The target is a bacterial ParB/Sulfiredoxin domain-containing protein.

Target sequence: MLKLIEITKIRPNNWFINREKLDKVRKALERGTELPPVLVTEIDAELALIDGHSRAFAAFERGETHVLAEILDIDKIEGSRALYEHIHREGSNIGVNTIADLASRIVEPDEHRRLWIGYCESWLDENEREQLRASEKARNTS

Starting minibinder sequence: VDELYRDVRALMNGPDAELFYEAFDILLDDFDFETAFYRRFPGEQVFRHVLRRLLRFFDRRARR

A model of the two together, with the target as the first chain:
Amino acid sequence: MLKLIEITKIRPNNWFINREKLDKVRKALERGTELPPVLVTEIDAELALIDGHSRAFAAFERGETHVLAEILDIDKIEGSRALYEHIHREGSNIGVNTIADLASRIVEPDEHRRLWIGYCESWLDENEREQLRASEKARNTS
Amino acid sequence: VDELYRDVRALMNGPDAELFYEAFDILLDDFDFETAFYRRFPGEQVFRHVLRRLLRFFDRRARR
């Protein structure tokens, strides 16, 4: 489903913005290029931005109030649902609740890789270890 | 048969080719799936996801 959504009502699902990616989006918008809609889903009855943080932020900083979004059920979104839900729920603890909160989190590509990619990979590694331990314990208690 | 790839080739060979490449570059660079998606769905699946989104985008444009 394609909808115009108020930017203030979308929760981020990425806590950092890669400055180089943002600059490409900024330049495209300055040229008047029509860009693809962002990807949004619902988590805990809230709208979560799954893809397009640079597009949403660039629109926000230009003074736009809405962004065009493609809304999909989380079961249709590729990637780790557990990670998407974790990031959504953890945002309040780290002060990332709105697109505007990303203004202080624009980082260089190497920082984005270290801070964001590293965090997500570490979380996924720990989540996988927890699942393996639970599975082995279930087999061993029979 | 891979109808997705056929439709993409039509866009790349048509009048929207330049916009297609710019939108593709934007979607790959602004692909917040990178960590969650790459870990679980490497390579071809990332490209297919991006391509499906581009086809929907251009289909909507053509209908306007």
């Amino acid at each position: 489903m394609l909808k115009l959504i108020e930017i203030t009502k979308i929760r981020p699902n990425n806590w950092f913005i890669n400055r180089e990616k943002l600059d490409k989006v900024r330049k495209a918008l300055e040229r008047g290029t029509e860009l693809p809609p962002v990807l949004v889903t619902e988590i805990d009855a809230e709208l979560a931005l799954i893809d397009g943080h640079s597009r949403a932020f660039a629109a926000f900083e230009r003074g736009e109030t809405h962004v065009l979004a493609e809304i999909l059920d989380i079961d249709k979104i590729e990637g780790s649902r557990a990670l998407y839900e974790h990031i959504h729920r953890e945002g309040s603890n780290i002060g990332v609740n709105t697109i505007a909160d990303l203004a202080s989190r624009i980082v260089e590509p190497d920082e984005h890789r270290r801070l964001w990619i590293g965090y997500c990979e570490s979380w996924l590694d720990e989540n996988e270890r927890e699942q393996l331990r639970a599975s082995e314990k279930a087999r061993n208690t029979s | 048969v891979d109808e997705l790839y056929r439709d993409v080739r039509a866009l790349m060979n048509g009048p929207d080719a330049e916009l297609f490449y710019e939108a593709f570059d934007i979607l790959l660079d602004d692909f917040d799936f990178e960590t969650a998606f790459y870990r679980r769905f490497p390579g071809e699946q990332v490209f297919r996801h991006v391509l499906r989104r581009l086809l929907r985008f251009f289909d909507r444009r053509a209908r306007r």

All structures and binding outcomes here are computed predictions, not laboratory measurements.

## Round 1: E34P, T35V, A36I, Y38L

All four changes fall in helix 3 of the binder. T35 rests against target I117, A36 only grazes target G79, S80 and L83, and E34 and Y38 have no consistent partner.

The variant is predicted to bind more tightly and becomes the parent sequence. P34 now meets target L83, Y84 and C120, and I36 reaches target E121 and L124. V35 stays on target I117, while L38 remains unengaged. Added nonpolar contact at positions 34 and 36 is a plausible cause, although no change is tested alone.

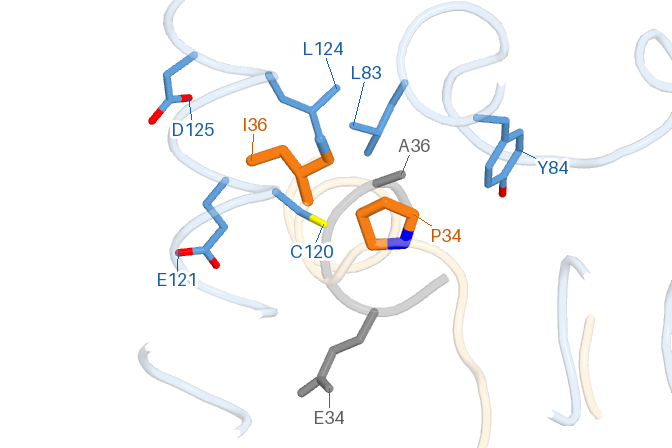
A36I and E34P near target L83, Y84, C120, E121 and L124, with the old binder laid onto the new pose; old side chains are gray, new ones orange and target residues blue. Dashes in these pictures mark polar contacts in a single prediction; the text follows the consensus of the predictions, so the two can differ.

## Round 2: E22P, L27K, F31L, R64L

In helix 2, binder E22 forms a salt bridge with target R31 and touches T33, and binder L27 lies against target P36. Among the binder's loop residues, F31 contacts target D51 and R64 pairs with target E34.

This combination ranks far lower and is dropped. The model cannot place the binder with confidence, so new contacts cannot be assigned. Possible causes include a proline disrupting helix 2, a charge at a nonpolar contact and the removal of salt-bridge partners.

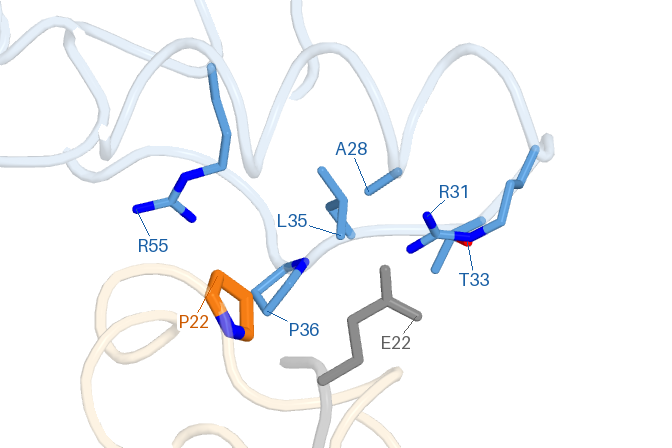
E22P near target R31 and T33, with the variant laid onto the earlier design's pose.

## Round 3: F33P, H49Y

Binder F33, at the start of helix 3, leans on target Y84. H49, in the binder's helix 4, lies against target E78.

Predicted binding is much tighter, and both changes enter the parent sequence. P33 nestles among target N13, L83, Y84, I87 and W116. Y49 keeps the contact with target E78 and adds a hydrogen bond to D51. Proline suits the first turn of a helix, and its compact ring may enter this largely hydrophobic site more easily than phenylalanine, while tyrosine offers a longer reach. Their separate contributions are unknown.

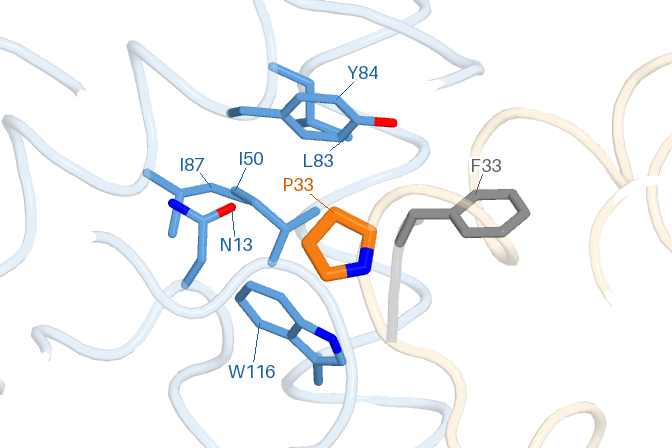
F33P among target N13, I50, L83, Y84, I87 and W116.

## Round 4: I26A, L38Y, R39Y, R56S

Binder I26, in helix 2, contacts target K21, V25 and L35, with a backbone hydrogen bond to K21. In helix 3, L38 brushes target E78 and G79, and R39 pairs with target E121. R56, in helix 4, forms a salt bridge with target E70.

The variant is predicted to bind much more weakly, and the parent sequence stays. The pose shifts, A26 only skims the target, and Y38, Y39 and S56 find no lasting partners. Losing a hydrophobic anchor together with these salt bridges probably accounts for the drop.

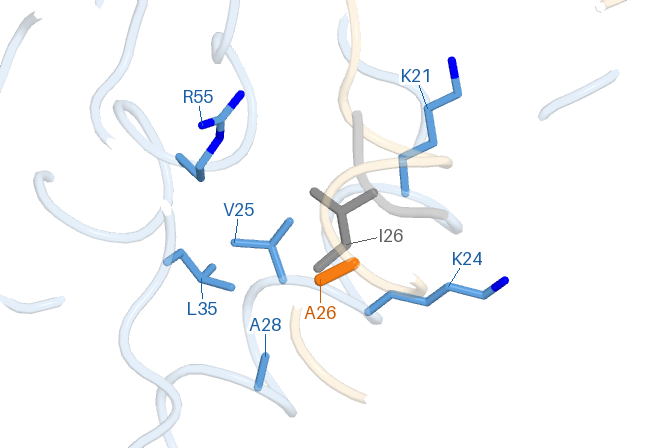
I26A near target K21, K24, V25, A28 and L35.

## Round 5: R40N

Binder R40, in helix 3, lies along target L124 and forms a salt bridge with D125.

The change ranks far lower and is not kept. N40 makes no stable contact, and the backbone hydrogen bond from binder F31 to target W116 also disappears. Arginine seems well matched here because its long aliphatic stem can cover the leucine while its charged tip reaches the aspartate. Asparagine is short and neutral.

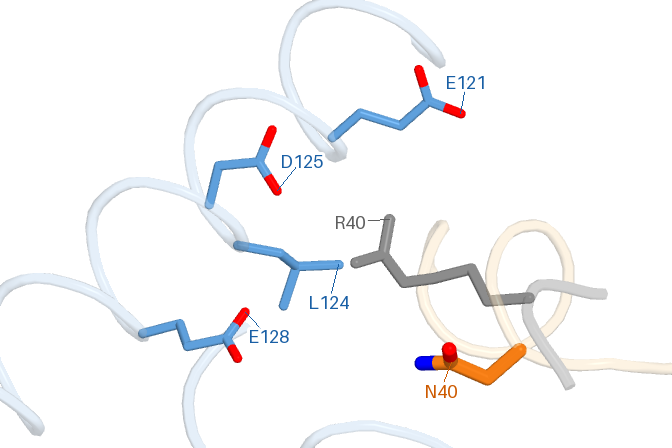
R40N beside target E121, L124, D125 and E128.

## Round 6: E22R

This change reverses the charge of binder E22, the helix 2 residue paired with target R31.

Much weaker binding is predicted, so the glutamate is retained. R22 touches target T33, but the salt bridge is gone. An attraction to target R31 has probably become a repulsion, which suggests that this position needs a negative charge.

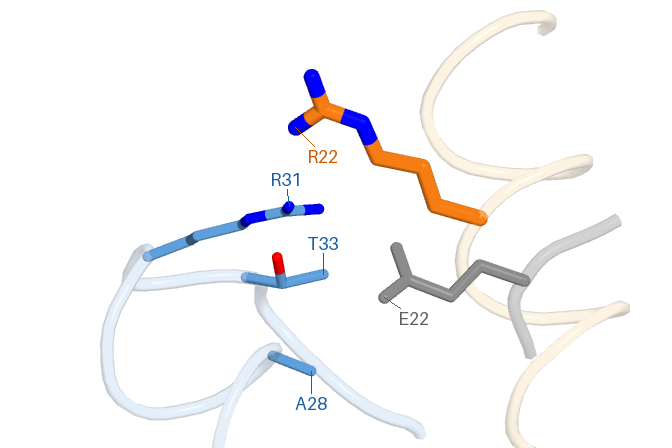
E22R near target A28, R31 and T33.

## Round 7: P34N, R40I

In the binder's helix 3, P34 sits against target I50 and Y84, while R40 engages target L124 and D125.

The pair ranks far below the parent sequence and is discarded. N34 keeps target Y84 but loses I50, and I40 keeps target L124 without the salt bridge. As in round 5, an uncharged residue at position 40 accompanies a large drop, suggesting that nonpolar contact alone is insufficient there. Exchanging a rigid proline for a polar side chain may add to the cost.

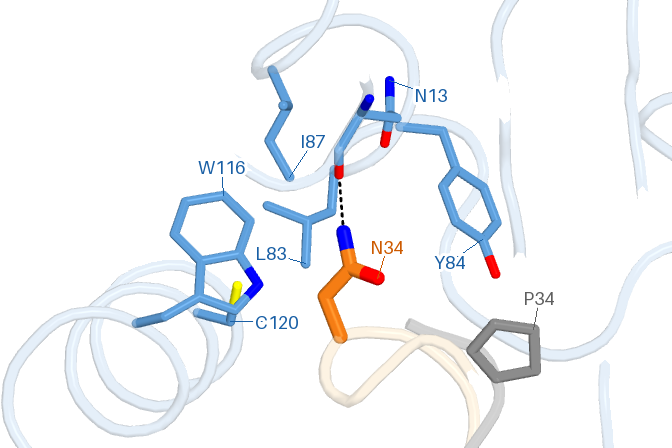
P34N near target L83, Y84, I87 and W116, with the old binder laid onto the new pose.

## Round 8: D30A

Binder D30 lies in the loop between helices 2 and 3. It forms a salt bridge with target K21 and hydrogen bonds to target S54 and the G52 backbone, but it also sits near the like charge of target D51.

With alanine, the design is predicted to bind far more weakly, and the change is rejected. A30 makes only a glancing contact with target K21. Nearby, binder F31 loses its hydrogen bond to target W116, and binder D32 loses those to target N14 and H53. The aspartate appears to organize the loop, a benefit that outweighs any repulsion from target D51.

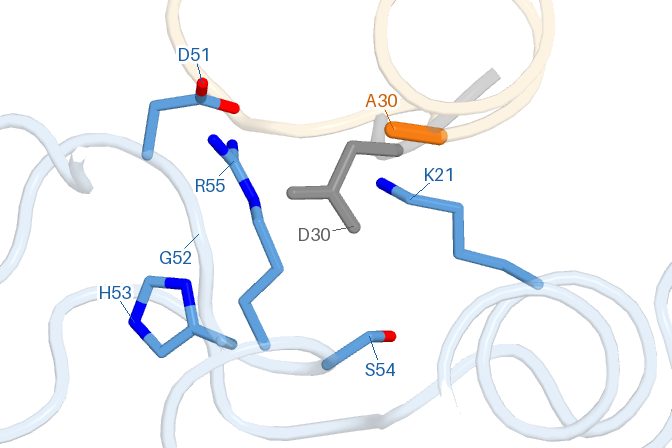
D30A near target K21, D51, G52 and S54.

## Round 9: R61W

Near the end of helix 4, binder R61 rests against target E34 and forms a salt bridge with it.

The variant ranks lower, leaving the parent sequence unchanged. W61 still lies against target E34 but cannot pair with its charge. The large ring probably replaces the arginine's surface contact without making up for the electrostatic attraction.

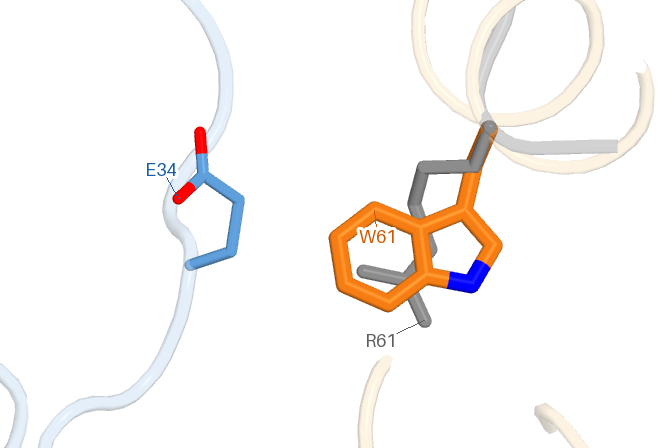
R61W beside target E34.

## Round 10: F57L, R61E

Binder F57, in helix 4, covers the target loop formed by E34, L35, P36 and P37. One turn along, R61 pairs with target E34.

Together the changes are predicted to weaken binding greatly, and neither is kept. L57 no longer reaches target P37, E61 has no steady partner, and binder R53 loses its salt bridge to target D51. Placing an acid near target E34 is a likely liability, though its effect cannot be separated from the loss of the aromatic ring.

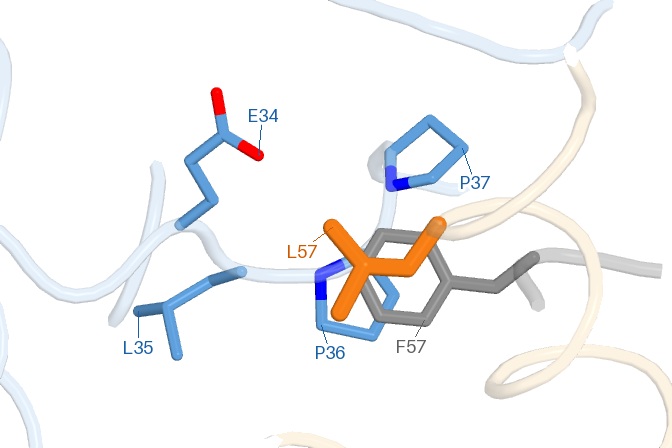
F57L against target E34, L35, P36 and P37.

## Round 11: R52K, F57G

Both changes are in the binder's helix 4, where R52 forms a salt bridge with target E78 and F57 spans target E34 to P37.

This variant ranks lower and is set aside. K52 preserves the salt bridge, whereas G57 scarcely contacts target P36 and P37. Binder R53 again loses target D51, hinting that the phenylalanine helps seat the helix. The drop is smaller than in round 10 despite the more drastic change at position 57, perhaps because R61 remains.

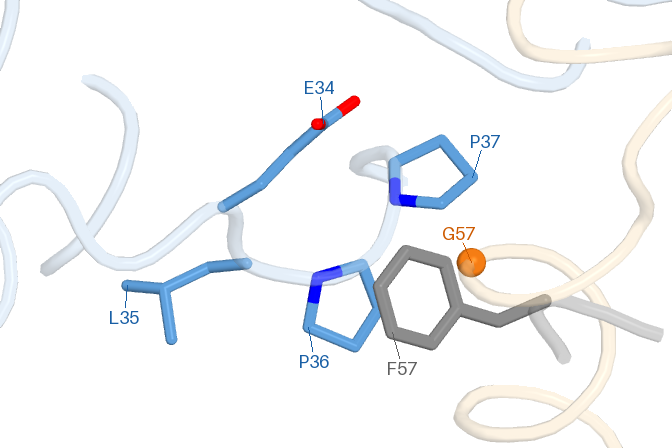
F57G facing target E34, L35, P36 and P37.

## Round 12: P33F, I36F

In helix 3, binder P33 contacts target N13, L83, Y84, I87 and W116, and binder I36 lies against target W116, I117 and C120.

The design is predicted to bind much more weakly, so P33 and I36 stay. F33 merely grazes target I50 and I117, and F36 makes no persistent contact. The aromatic rings seem too bulky for this part of the interface. That agrees with round 3, although neither round isolates position 33.

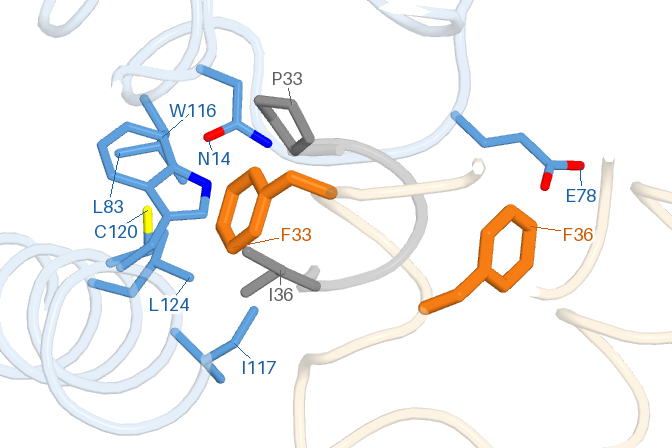
P33F and I36F near target L83, W116, I117 and C120.

## Round 13: R61A

This change shortens binder R61, the helix 4 residue that both touches and pairs with target E34.

It ranks far lower and is not carried forward. A61 does not engage the target, and binder R53 and R56 lose close contact with target D51 and E70, respectively. Tryptophan kept some contact and cost less, so both the length and the charge of arginine appear to count.

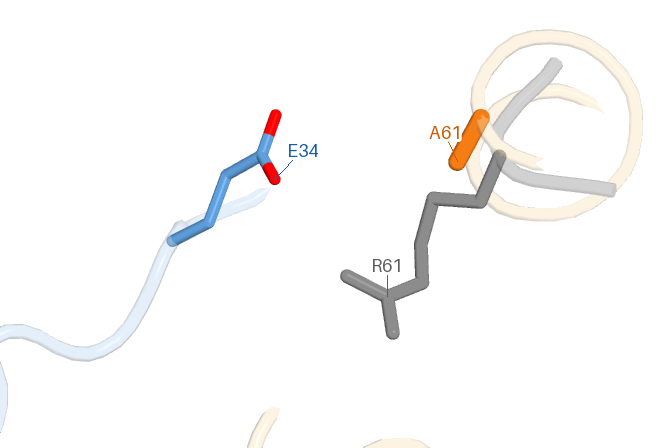
R61A facing target E34.

## Round 14: F37V

Binder F37, in helix 3, sits against target G79, S80 and L124.

Valine is predicted to bind more tightly and joins the parent sequence. V37 touches the same target residues, and its neighbor L38 now settles against target E78. The hydrogen bond from binder D30 to target G52 is lost, so that bond appears dispensable. The smaller side chain may let helix 3 sit more snugly against the target loop, though the contacts only partly explain the gain.

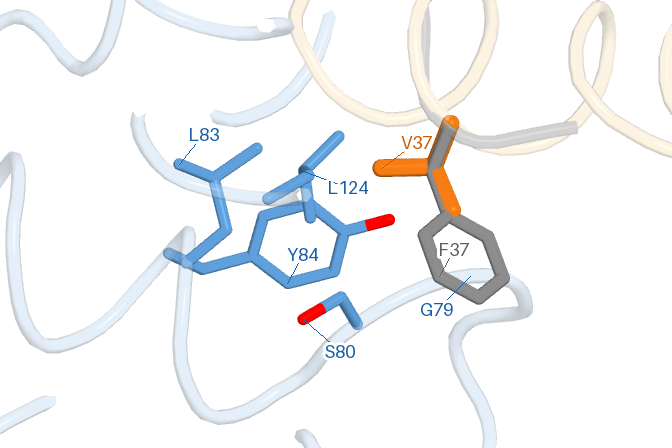
F37V near target G79, S80 and L124.

## Round 15: D30P

In the current parent sequence, loop residue D30 hydrogen bonds to target S54 and remains close to the negative charge of target D51.

The proline variant ranks lower and is dropped. P30 has no regular partner, binder P33 loses target W116, and binder F57 loses target P37. Like alanine, proline cannot supply the side-chain hydrogen bond to target S54. The contacts do not explain why this drop is smaller than in round 8, which used a different parent sequence.

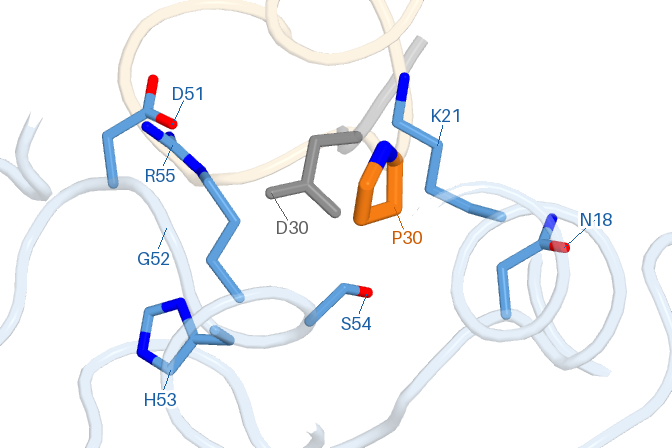
D30P near target K21, D51, G52 and S54.

## Round 16: D29T, F31E

At the end of helix 2, binder D29 forms a salt bridge with target K21. In the following loop, F31 lies against target I117 and makes a backbone hydrogen bond to W116.

Far weaker binding is predicted, and the parent sequence stands. No reliable pose emerges, so the explanation is tentative. Threonine gives up the charge that pairs with target K21, while glutamate would put a charge against hydrophobic I117 in an already acidic binder loop.

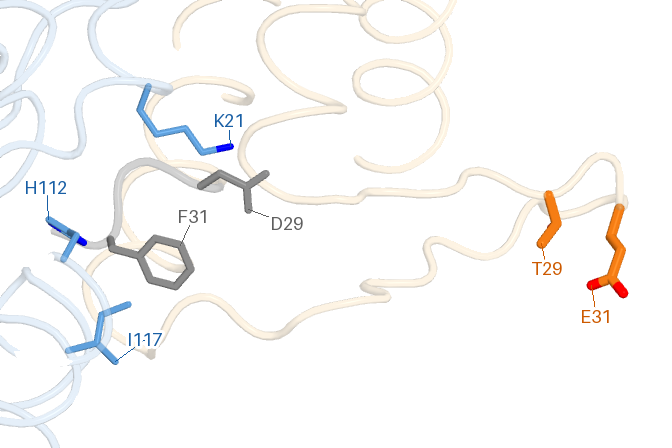
F31E and D29T near target K21, H112 and I117, with the variant laid onto the earlier design's pose.

## The final design and what the target favors

The best design is the round 14 variant, which carries F33P, E34P, T35V, A36I, F37V, Y38L and H49Y. It ranks far higher than the starting sequence, and its interface is predicted with confidence.

Final sequence: VDELYRDVRALMNGPDAELFYEAFDILLDDFDPPVIVLRRFPGEQVFRYVLRRLLRFFDRRARR

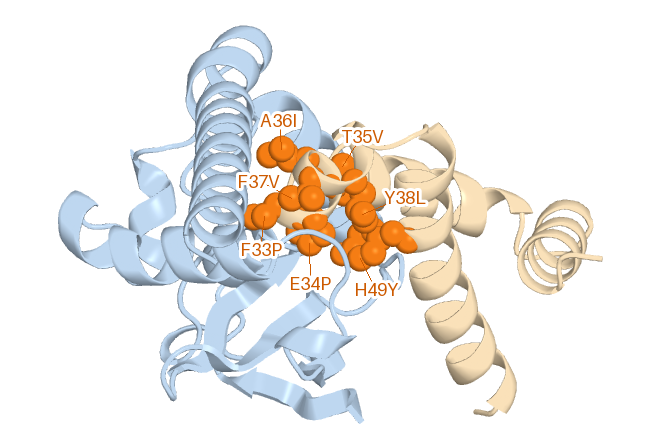
The final complex, with the target in pale blue, the binder in pale orange and side chains that differ from the start as orange spheres.

The predictions favor compact nonpolar side chains along the binder's helix 3. P33 and P34 fit the site formed by target I50, Y84, I87 and W116, I36 meets target W116, I117 and C120, and V37 meets target G79, S80 and L124. Elsewhere they favor keeping larger side chains: I26 on target V25 and L35, F31 on target I117, F57 on the target E34–P37 loop, and Y49 within hydrogen-bonding reach of target D51. Except for V37, these preferences rest on changes made in groups.

Among the polar contacts, single changes support an acid at binder position 22 for target R31, aspartate at 30 for target S54, and arginines at 40 and 61 for target D125 and E34. The pairings of binder D29 with target K21 and binder R56 with target E70 also look useful, on less direct evidence. The predictions disfavor bulky aromatics at binder positions 33, 36 and 37, trimming the hydrophobic residues at 26 and 57, and neutralizing or reversing the charges at 22, 30, 40 and 61.